Mutations in a minibinder against PilZ

The target is the bacterial pilus assembly protein PilZ.

Target sequence: MTTTSGIVQHNIPDKATLYASYMPFLKNGGMFLPGQTRLRMGQEIFLVLSMMSNPEKARVAAKVVWMTPAGAQGGRPAGVGVQFLEADNGMTRSKIENYLAGSLHSEQRTYTI

Starting binder sequence: MSAAARRRHRRFKRRLERLYAGEPGPEVVVTDTGEPNIFRFTVDVLGRVTYGVVELIDGDDAQ

Computed backbone of the complex, before any changes:
């Protein structure tokens, strides 16, 4: 095991899941990864995101900033939230926000806040 | 801590409390790290702890 970056592949099958996973309150944006149990706080990863039917994957360096435990409250899945790193220059944040257009200020609950 | 920092702290804490509203006995702690917009937090619900160190979007309009 290492604290260095690893490649994490993650698939978001639909807009509702993208909305629930997206963490817009983080600088540069971020994303919650349900079911991730092997990542540690502060660990840097290289995230490869498949979003809906888009054949172009988003590739972004990210850092673990949020841990949700097993047995999560209100049916929220265990997993980790990652913050997109500055080197991405906001590209992944912009791509997600384009997919979510009009929904970013919804009051519906997410996996985080 | 500045007035803006106190406001960001309180807003983030309230959002965490809202996230776990309806759960039995949530305990929410938010700690300033000394860096602007970076907060350490825990939310403890009956021994199940959500936690992190998050850098929020700059300014008072973070959502």
């Amino acid at each position: 095991m290492t604290t260095t970056s690893g490649i994490v592949q993650h698939n978001i099958p639909d807009k509702a899941t993208l909305y629930a996973s997206y963490m817009p309150f983080l600088k540069n944006g971020g994303m919650f990864l349900p079911g991730q149990t092997r990542l540690r706080m502060g660990q840097e990863i290289f995230l490869v995101l498949s979003m809906m039917s888009n054949p172009e994957k988003a590739r972004v360096a990210a850092k673990v900033v949020w841990m949700t435990p097993a047995g999560a409250q209100g049916g929220r899945p265990a997993g980790v939230g990652v913050q997109f790193l500055e080197a991405d220059n906001g590209m992944t944040r912009s791509k997600i926000e384009n997919y979510l257009a009009g929904s970013l200020h919804s009051e519906q609950r997410t996996y985080t806040i | 801590m500045s007035a803006a920092a106190r406001r960001r702290h309180r807003r983030f804490k309230r959002r965490l409390e809202r996230l776990y509203a309806g759960e039995p006995g949530p305990e929410v702690v938010v700690t300033d790290t000394g860096e602007p917009n970076i907060f350490r937090f825990t939310v403890d619900v009956l021994g199940r702890v959500t936690y992190g160190v998050v850098e929020l979007i700059d300014g008072d309009d973070a959502q």

All structures and effects on binding described here are computed, so they are plausible estimates rather than measurements.

(1) With phenylalanine in place of Tyr20 and alanine in place of Arg48, the binder's predicted affinity stays about level with the start, which remains the running best. Position 20, in the binder's helix, trades packing against target Gln73 for a backbone hydrogen bond to it. On the third strand, Ala48 gives up the arginine's hydrogen bonds to target Gly71 and Gln73, which therefore seem dispensable here.

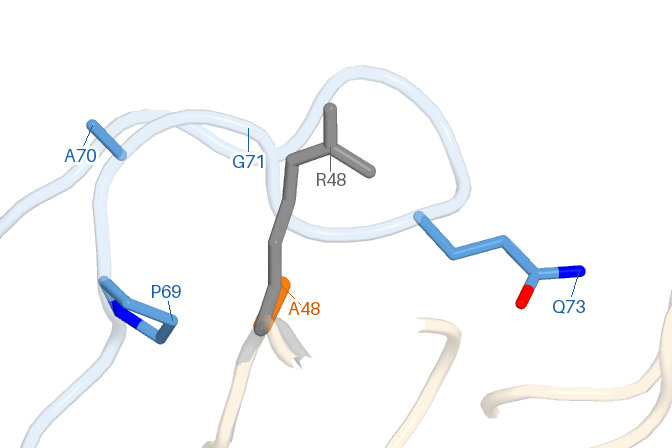
Alanine in place of binder Arg48 near target Gly71 and Gln73, with the old side chain gray, the new one orange and target residues blue. Each close-up shows one of several predicted models, with close polar atoms joined by dashes; the description keeps to bonds found in a majority of the models.

(2) Aspartate in place of binder Arg15 raises predicted affinity, and this variant becomes the running best. Both side chains reach from the helix to Ile113, the target's last residue, but only arginine hydrogen-bonds to its backbone. The contacts do not explain why the charge reversal helps.

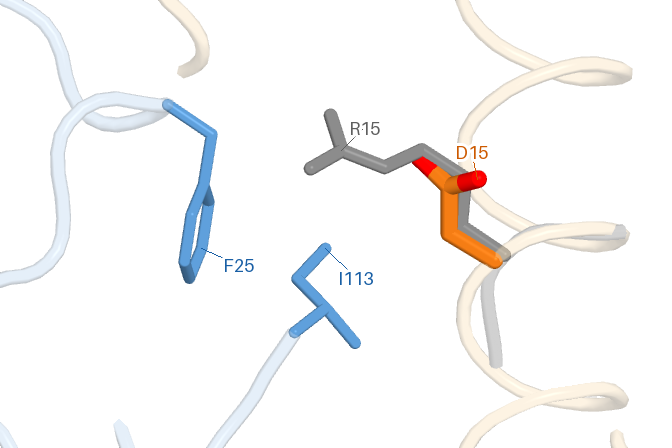
Aspartate in place of binder Arg15, with target Phe25 and Ile113.

(3) The binder takes glutamine in place of Arg48 and methionine in place of Val54, and predicted affinity falls steeply. Gln48 loses the hydrogen bond to target Gly71. Val54, on the third strand, rests against target Leu26 and Val65; the longer methionine also reaches Phe25 and Trp66. Some contacts form elsewhere, but binder Val53 leaves target Met41. Crowding at position 54 may shift the strand, although neither mutation is tested alone.

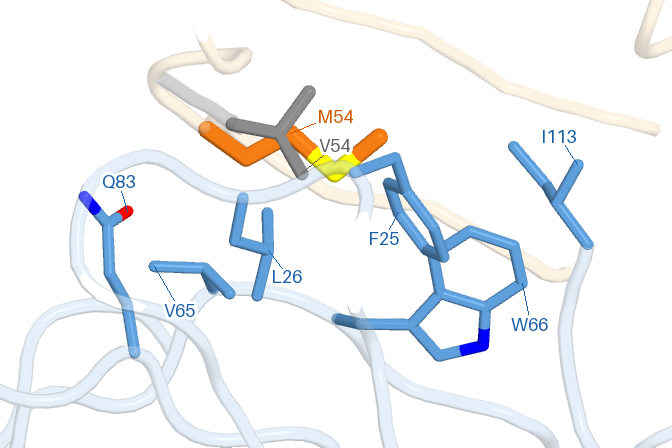
Methionine in place of binder Val54, among target Phe25, Leu26, Val65 and Trp66.

(4) Leucine in place of binder Val49 leaves predicted affinity essentially unchanged and is not kept. Either residue at this third-strand position only grazes target Met67 and Pro69, so the extra carbon apparently finds little to bury.

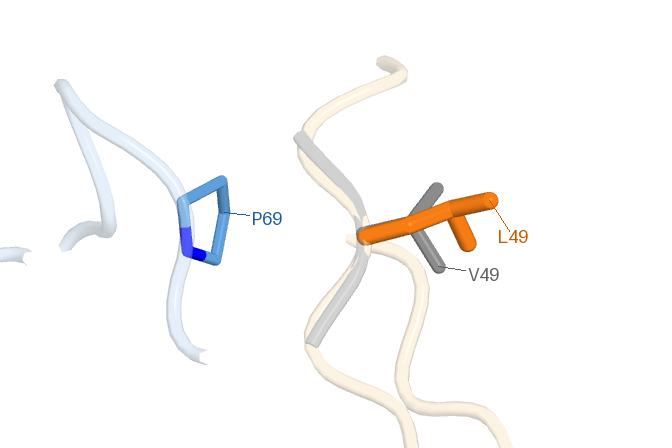
Leucine in place of binder Val49, near target Pro69.

(5) This binder variant combines glutamate in place of Tyr51, tyrosine in place of Val54 and tryptophan in place of Ile57. Predicted affinity decreases greatly, and no reliable bound arrangement emerges. In the running best, Tyr51 lies against target Met41 and Met67, Val54 against target Leu26 and Val65, and Ile57 against target Phe25. Added charge and bulk could each disturb this hydrophobic stretch, but their effects cannot be separated.

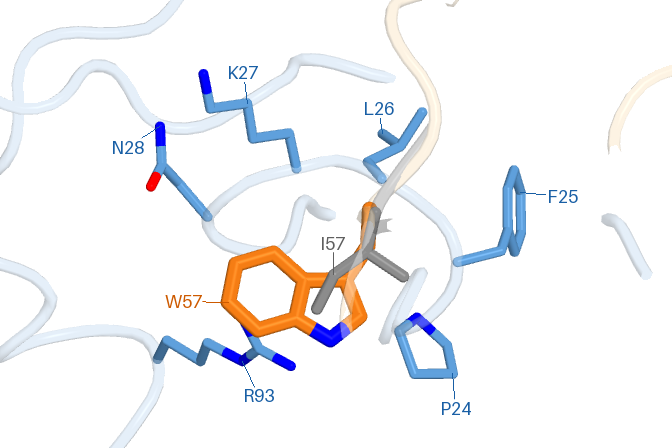
Tryptophan in place of binder Ile57, beside target Pro24, Phe25, Leu26 and Lys27.

(6) With leucine in place of binder Phe41, predicted affinity falls sharply, and the binder's placement becomes uncertain. Phe41 projects from the second strand onto target Trp66. Leucine is also hydrophobic, so the loss suggests that the size or flat face of the ring matters, whether for meeting the tryptophan or for supporting the binder's fold.

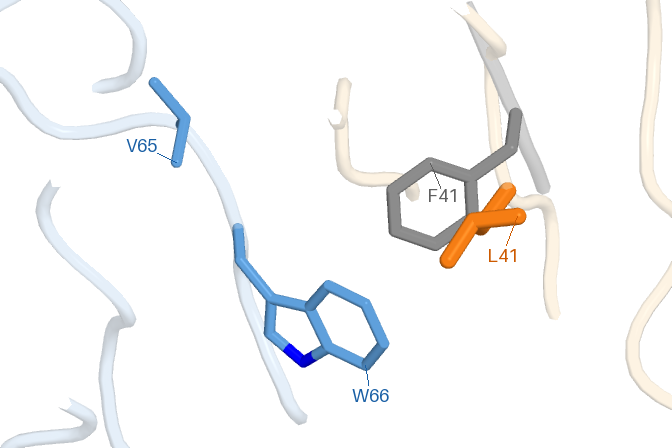
Leucine in place of binder Phe41, overlaid on the running best's pose beside target Val65 and Trp66.

(7) Valine in place of binder Leu56 decreases predicted affinity. Both residues, in the loop after the third strand, make only glancing contact with target Phe25, Leu26 and Lys27. Elsewhere, binder Leu19 and Val45 lose their packing on target Ile113 and Gln73, respectively, while binder Leu16 and Glu23 gain contacts. The cost may be indirect, through the binder's own packing.

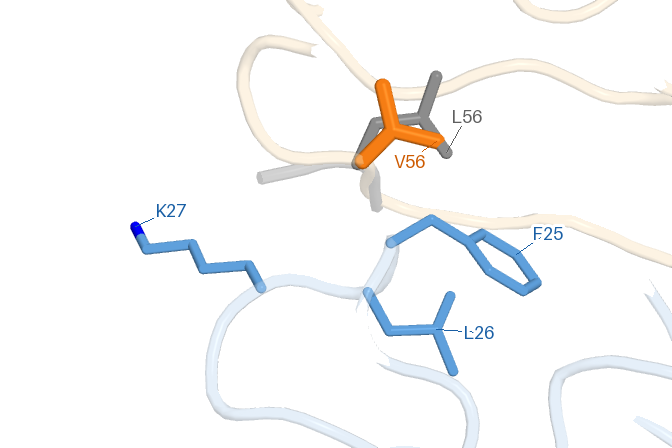
Valine in place of binder Leu56, near target Phe25, Leu26 and Lys27.

(8) With serine in place of binder Leu56, predicted affinity falls far below the running best. Serine likewise only skims the target loop. Binder Arg48 loses its hydrogen bond to target Gly71, although binder Phe12 and Leu16 gain packing. Taken with valine, this small polar residue suggests that position 56 needs leucine's hydrophobic bulk for a structural role.

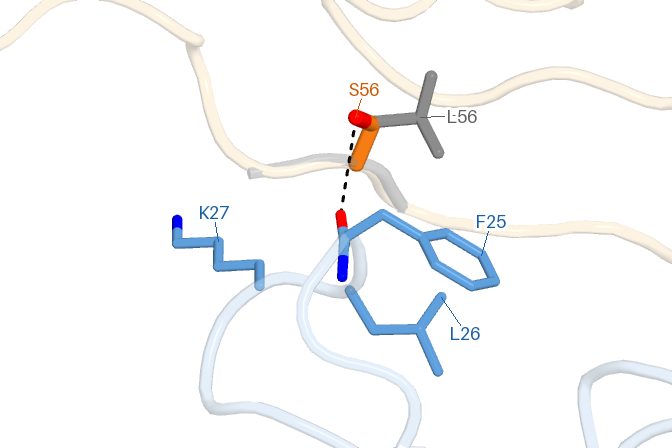
Serine in place of binder Leu56, near target Phe25, Leu26 and Lys27.

(9) Isoleucine in place of binder Gly52 brings a large decrease in predicted affinity and leaves the complex poorly defined. The glycine lightly touches target Met41, Val65 and Trp66, while its neighbors Tyr51 and Val53 pair through their backbones with target Met67 and Val65. A branched side chain probably cannot fit without disturbing that pairing.

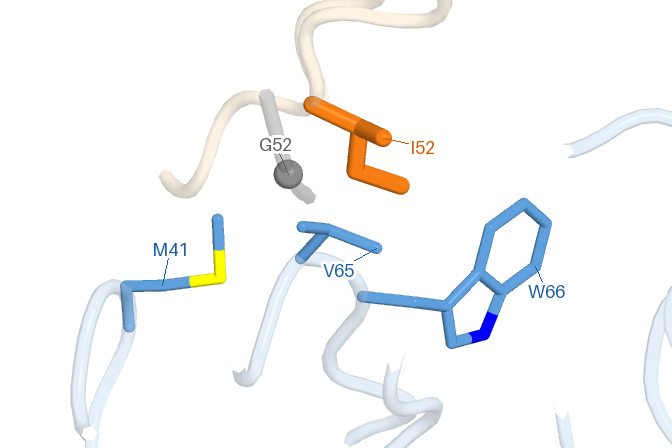
Isoleucine in place of binder Gly52, with target Met41, Val65 and Trp66.

(10) The binder receives histidine in place of Asp15, leucine in place of Val45 and valine in place of Leu56. Predicted affinity falls substantially. His15 still meets target Ile113, and Leu45, on the second strand, still meets target Gln73, but binder Arg48 loses its hydrogen bond to target Gly71. Val56 is unfavorable alone and likely contributes; the contacts do not clearly account for the rest.

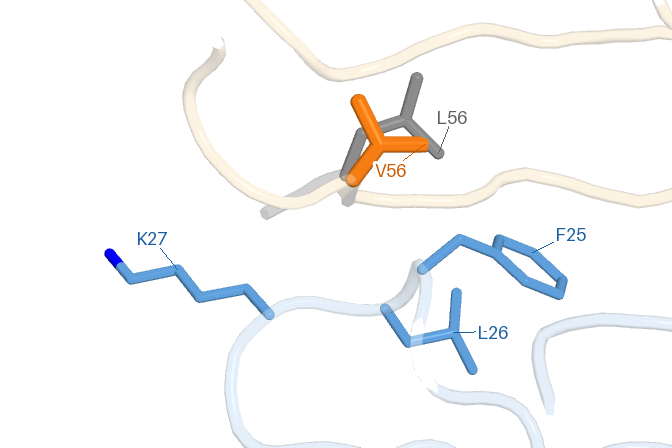
Valine in place of binder Leu56, beside target Phe25, Leu26 and Lys27.

(11) The binder receives arginine in place of Asp15, histidine in place of Leu19 and proline in place of Asp32. Predicted affinity rises, and all three mutations enter the running best. Arg15 regains its hydrogen bond to the backbone of target Ile113. His19, also in the helix, bonds to that backbone too, giving up leucine's packing on target Trp66, Arg76 and Thr112. Pro32, on the first strand, has no lasting target contact. Binder Glu23 gains a salt bridge to target Arg76 and a hydrogen bond to target Gly74, binder Leu16 shifts from target Trp66 to Ile113, and binder Arg48 loses its bond to target Gly71. The new polar contacts may outweigh the losses, but no single mutation can be credited.

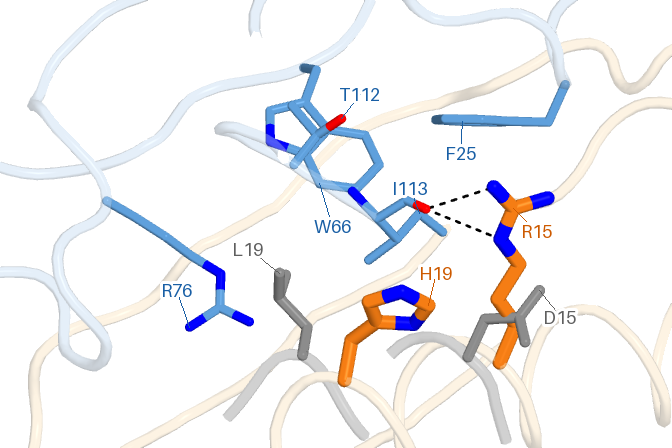
Histidine in place of binder Leu19 and arginine in place of binder Asp15, with target Trp66, Arg76 and Ile113.

(12) With lysine in place of binder His19 and phenylalanine in place of binder Asp60, predicted affinity increases, and both are carried forward. Lys19 loses the hydrogen bond to target Ile113 but still packs there and keeps its backbone bond to target Arg76. In the binder's tail, where aspartate has no stable partner, Phe60 settles against target Phe25, and binder Ile57 adds contact with target Leu26. Covering this hydrophobic patch is a plausible benefit, though its share is not isolated.

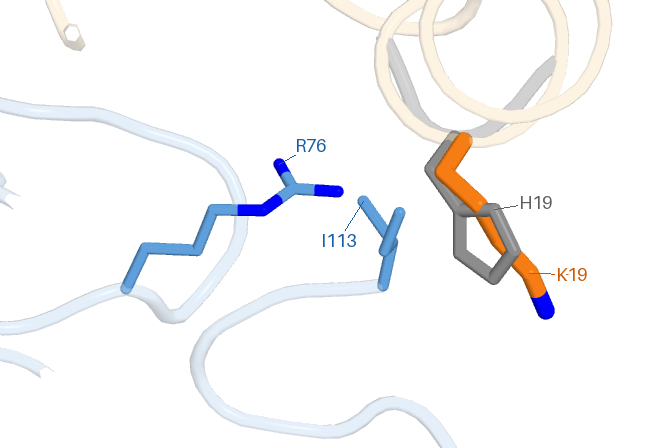
Lysine in place of binder His19, with target Arg76 and Ile113.

(13) Alanine in place of binder Ile57 makes little difference to predicted affinity, so isoleucine stays. This loop residue loses contact with target Leu26 but retains both packing and a backbone hydrogen bond with target Phe25, suggesting that a large side chain is unnecessary. The salt bridge to target Lys27 passes from binder Glu55 to Asp58.

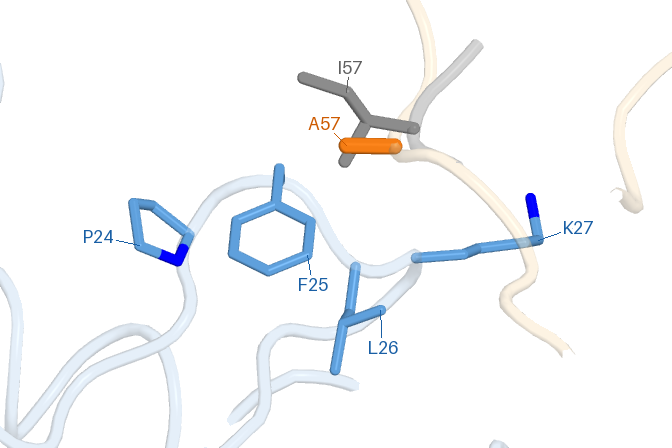
Alanine in place of binder Ile57, beside target Phe25, Leu26 and Lys27.

(14) Glutamate in place of Tyr20, phenylalanine in place of Tyr51 and tyrosine in place of Glu55 enter the binder together. Predicted affinity decreases sharply, with no dependable binding geometry. In the running best, Tyr20 rests on target Arg76, Tyr51 on target Met41 and Met67, and Glu55 forms a salt bridge with target Lys27. Removing the ring at 20, the hydroxyl at 51 or the charge at 55 could each contribute.

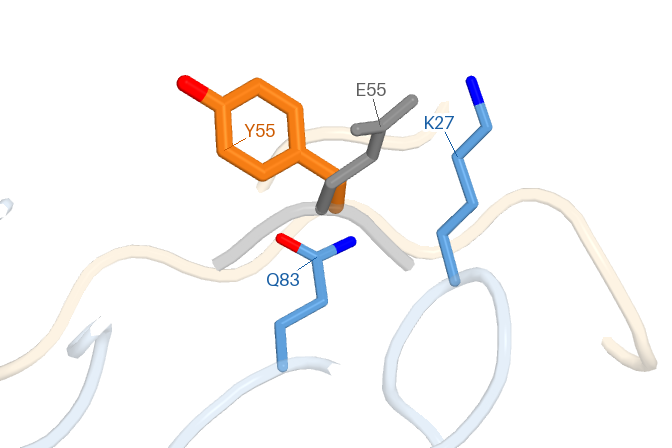
Tyrosine in place of binder Glu55, with target Lys27 and Gln83.

(15) This binder variant has valine in place of Tyr20, leucine in place of Val54 and glycine in place of Glu55. Predicted affinity falls steeply, and the binder cannot be placed with confidence. Valine offers target Arg76 less surface, leucine may crowd target Leu26 and Val65, and glycine removes the charge facing target Lys27 while possibly loosening the strand. Which matters most is unresolved.

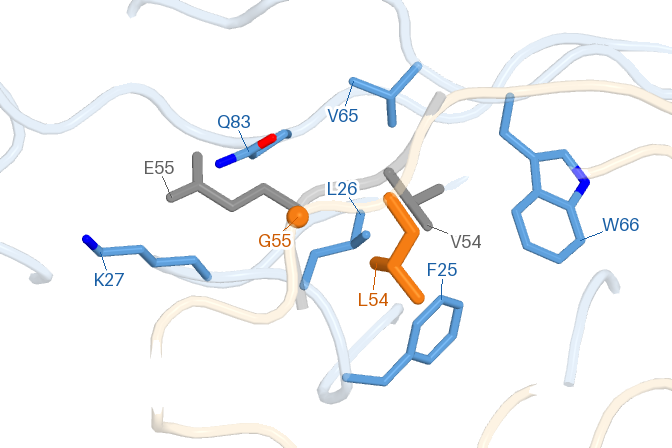
Leucine in place of binder Val54 and glycine in place of binder Glu55, overlaid on the running best's pose near target Leu26, Lys27 and Val65.

(16) With tryptophan in place of both Arg15 and Tyr20 in the binder, predicted affinity holds roughly steady, and neither is kept. Trp15 loses the hydrogen bond to target Ile113 but reaches target Phe25, while Trp20 adds target Trp66. These gains may be offset as binder Phe12 and Leu16 leave target Ile113 and binder Phe60 leaves target Phe25.

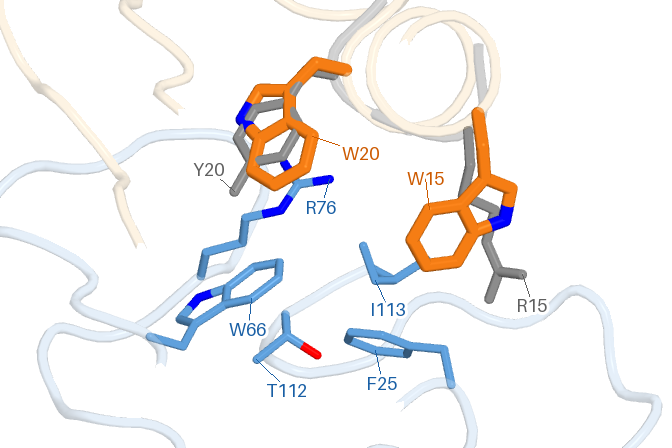
Tryptophan in place of binder Arg15 and Tyr20, with target Phe25, Trp66, Arg76 and Ile113.

(17) Aspartate in place of binder Glu23 and phenylalanine in place of binder Arg48 leave predicted affinity about the same, and the running best stands. The shorter acid, in the loop after the helix, loses steady contact with target Gln73, Gly74 and Arg76. Phe48 lies against target Ala70 as well as Gly71. Either the lost contacts are worth little or the ring compensates for them.

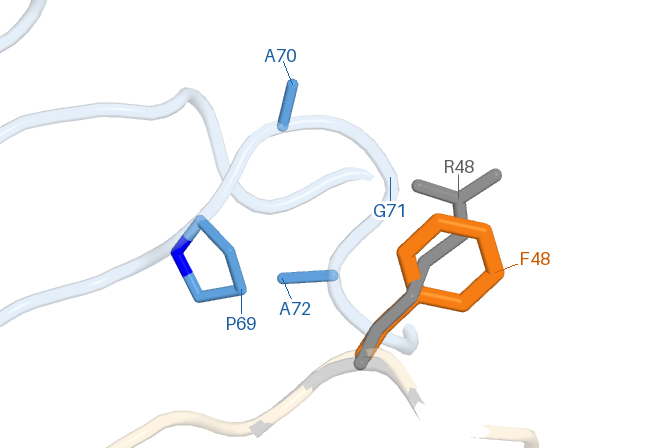
Phenylalanine in place of binder Arg48, along target Pro69, Ala70, Gly71 and Ala72.

(18) The binder takes phenylalanine in place of Tyr20 and alanine in place of Ile57. Predicted affinity is little changed, and neither mutation is retained. Phe20 keeps contact with target Arg76 and adds target Ile113, so the hydroxyl appears unnecessary. Ala57 again holds target Phe25 while releasing Leu26, and binder Phe12 also reaches target Phe25.

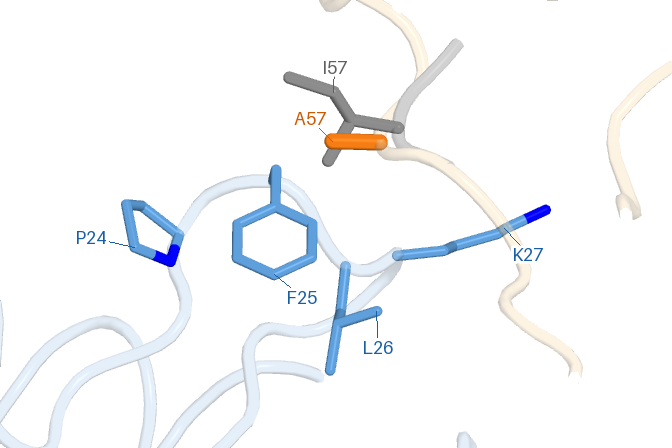
Alanine in place of binder Ile57, near target Pro24, Phe25, Leu26 and Lys27.

The best design overall is variant 12, whose predicted affinity is far above that of the start. It carries lysine in place of Leu19, proline in place of Asp32 and phenylalanine in place of Asp60, with position 15 back at arginine.

Final binder sequence: MSAAARRRHRRFKRRLERKYAGEPGPEVVVTPTGEPNIFRFTVDVLGRVTYGVVELIDGFDAQ

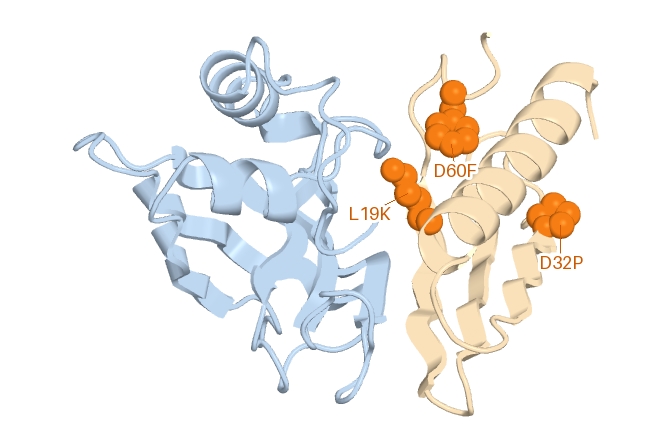
The final complex, with the target pale blue, the binder pale orange and the side chains that differ from the start as orange spheres.

The predictions favor a binder whose third strand and following loop form backbone hydrogen bonds with target Met67, Val65, Lys27 and Phe25. Single mutations give the clearest preferences in the binder: glycine at 52, an aromatic ring at 41 against target Trp66, and leucine at 56. Combined mutations suggest, less firmly, keeping Tyr51 against the target's methionines, a compact valine at 54 and glutamate at 55 opposite target Lys27.

Around this core, the favored binder helix covers target Ile113 and Arg76, with a polar residue at 19 and an aromatic one at 20, while binder Phe60 covers target Phe25. The separate benefits of binder Lys19, Pro32 and Phe60 remain unknown. Binder positions 15, 23, 48, 49 and 57 tolerate some variation. For predicted affinity, the changes to avoid are bulk at 52, loss of the ring at 41, a smaller or polar residue at 56 and, probably, anything larger than valine at 54.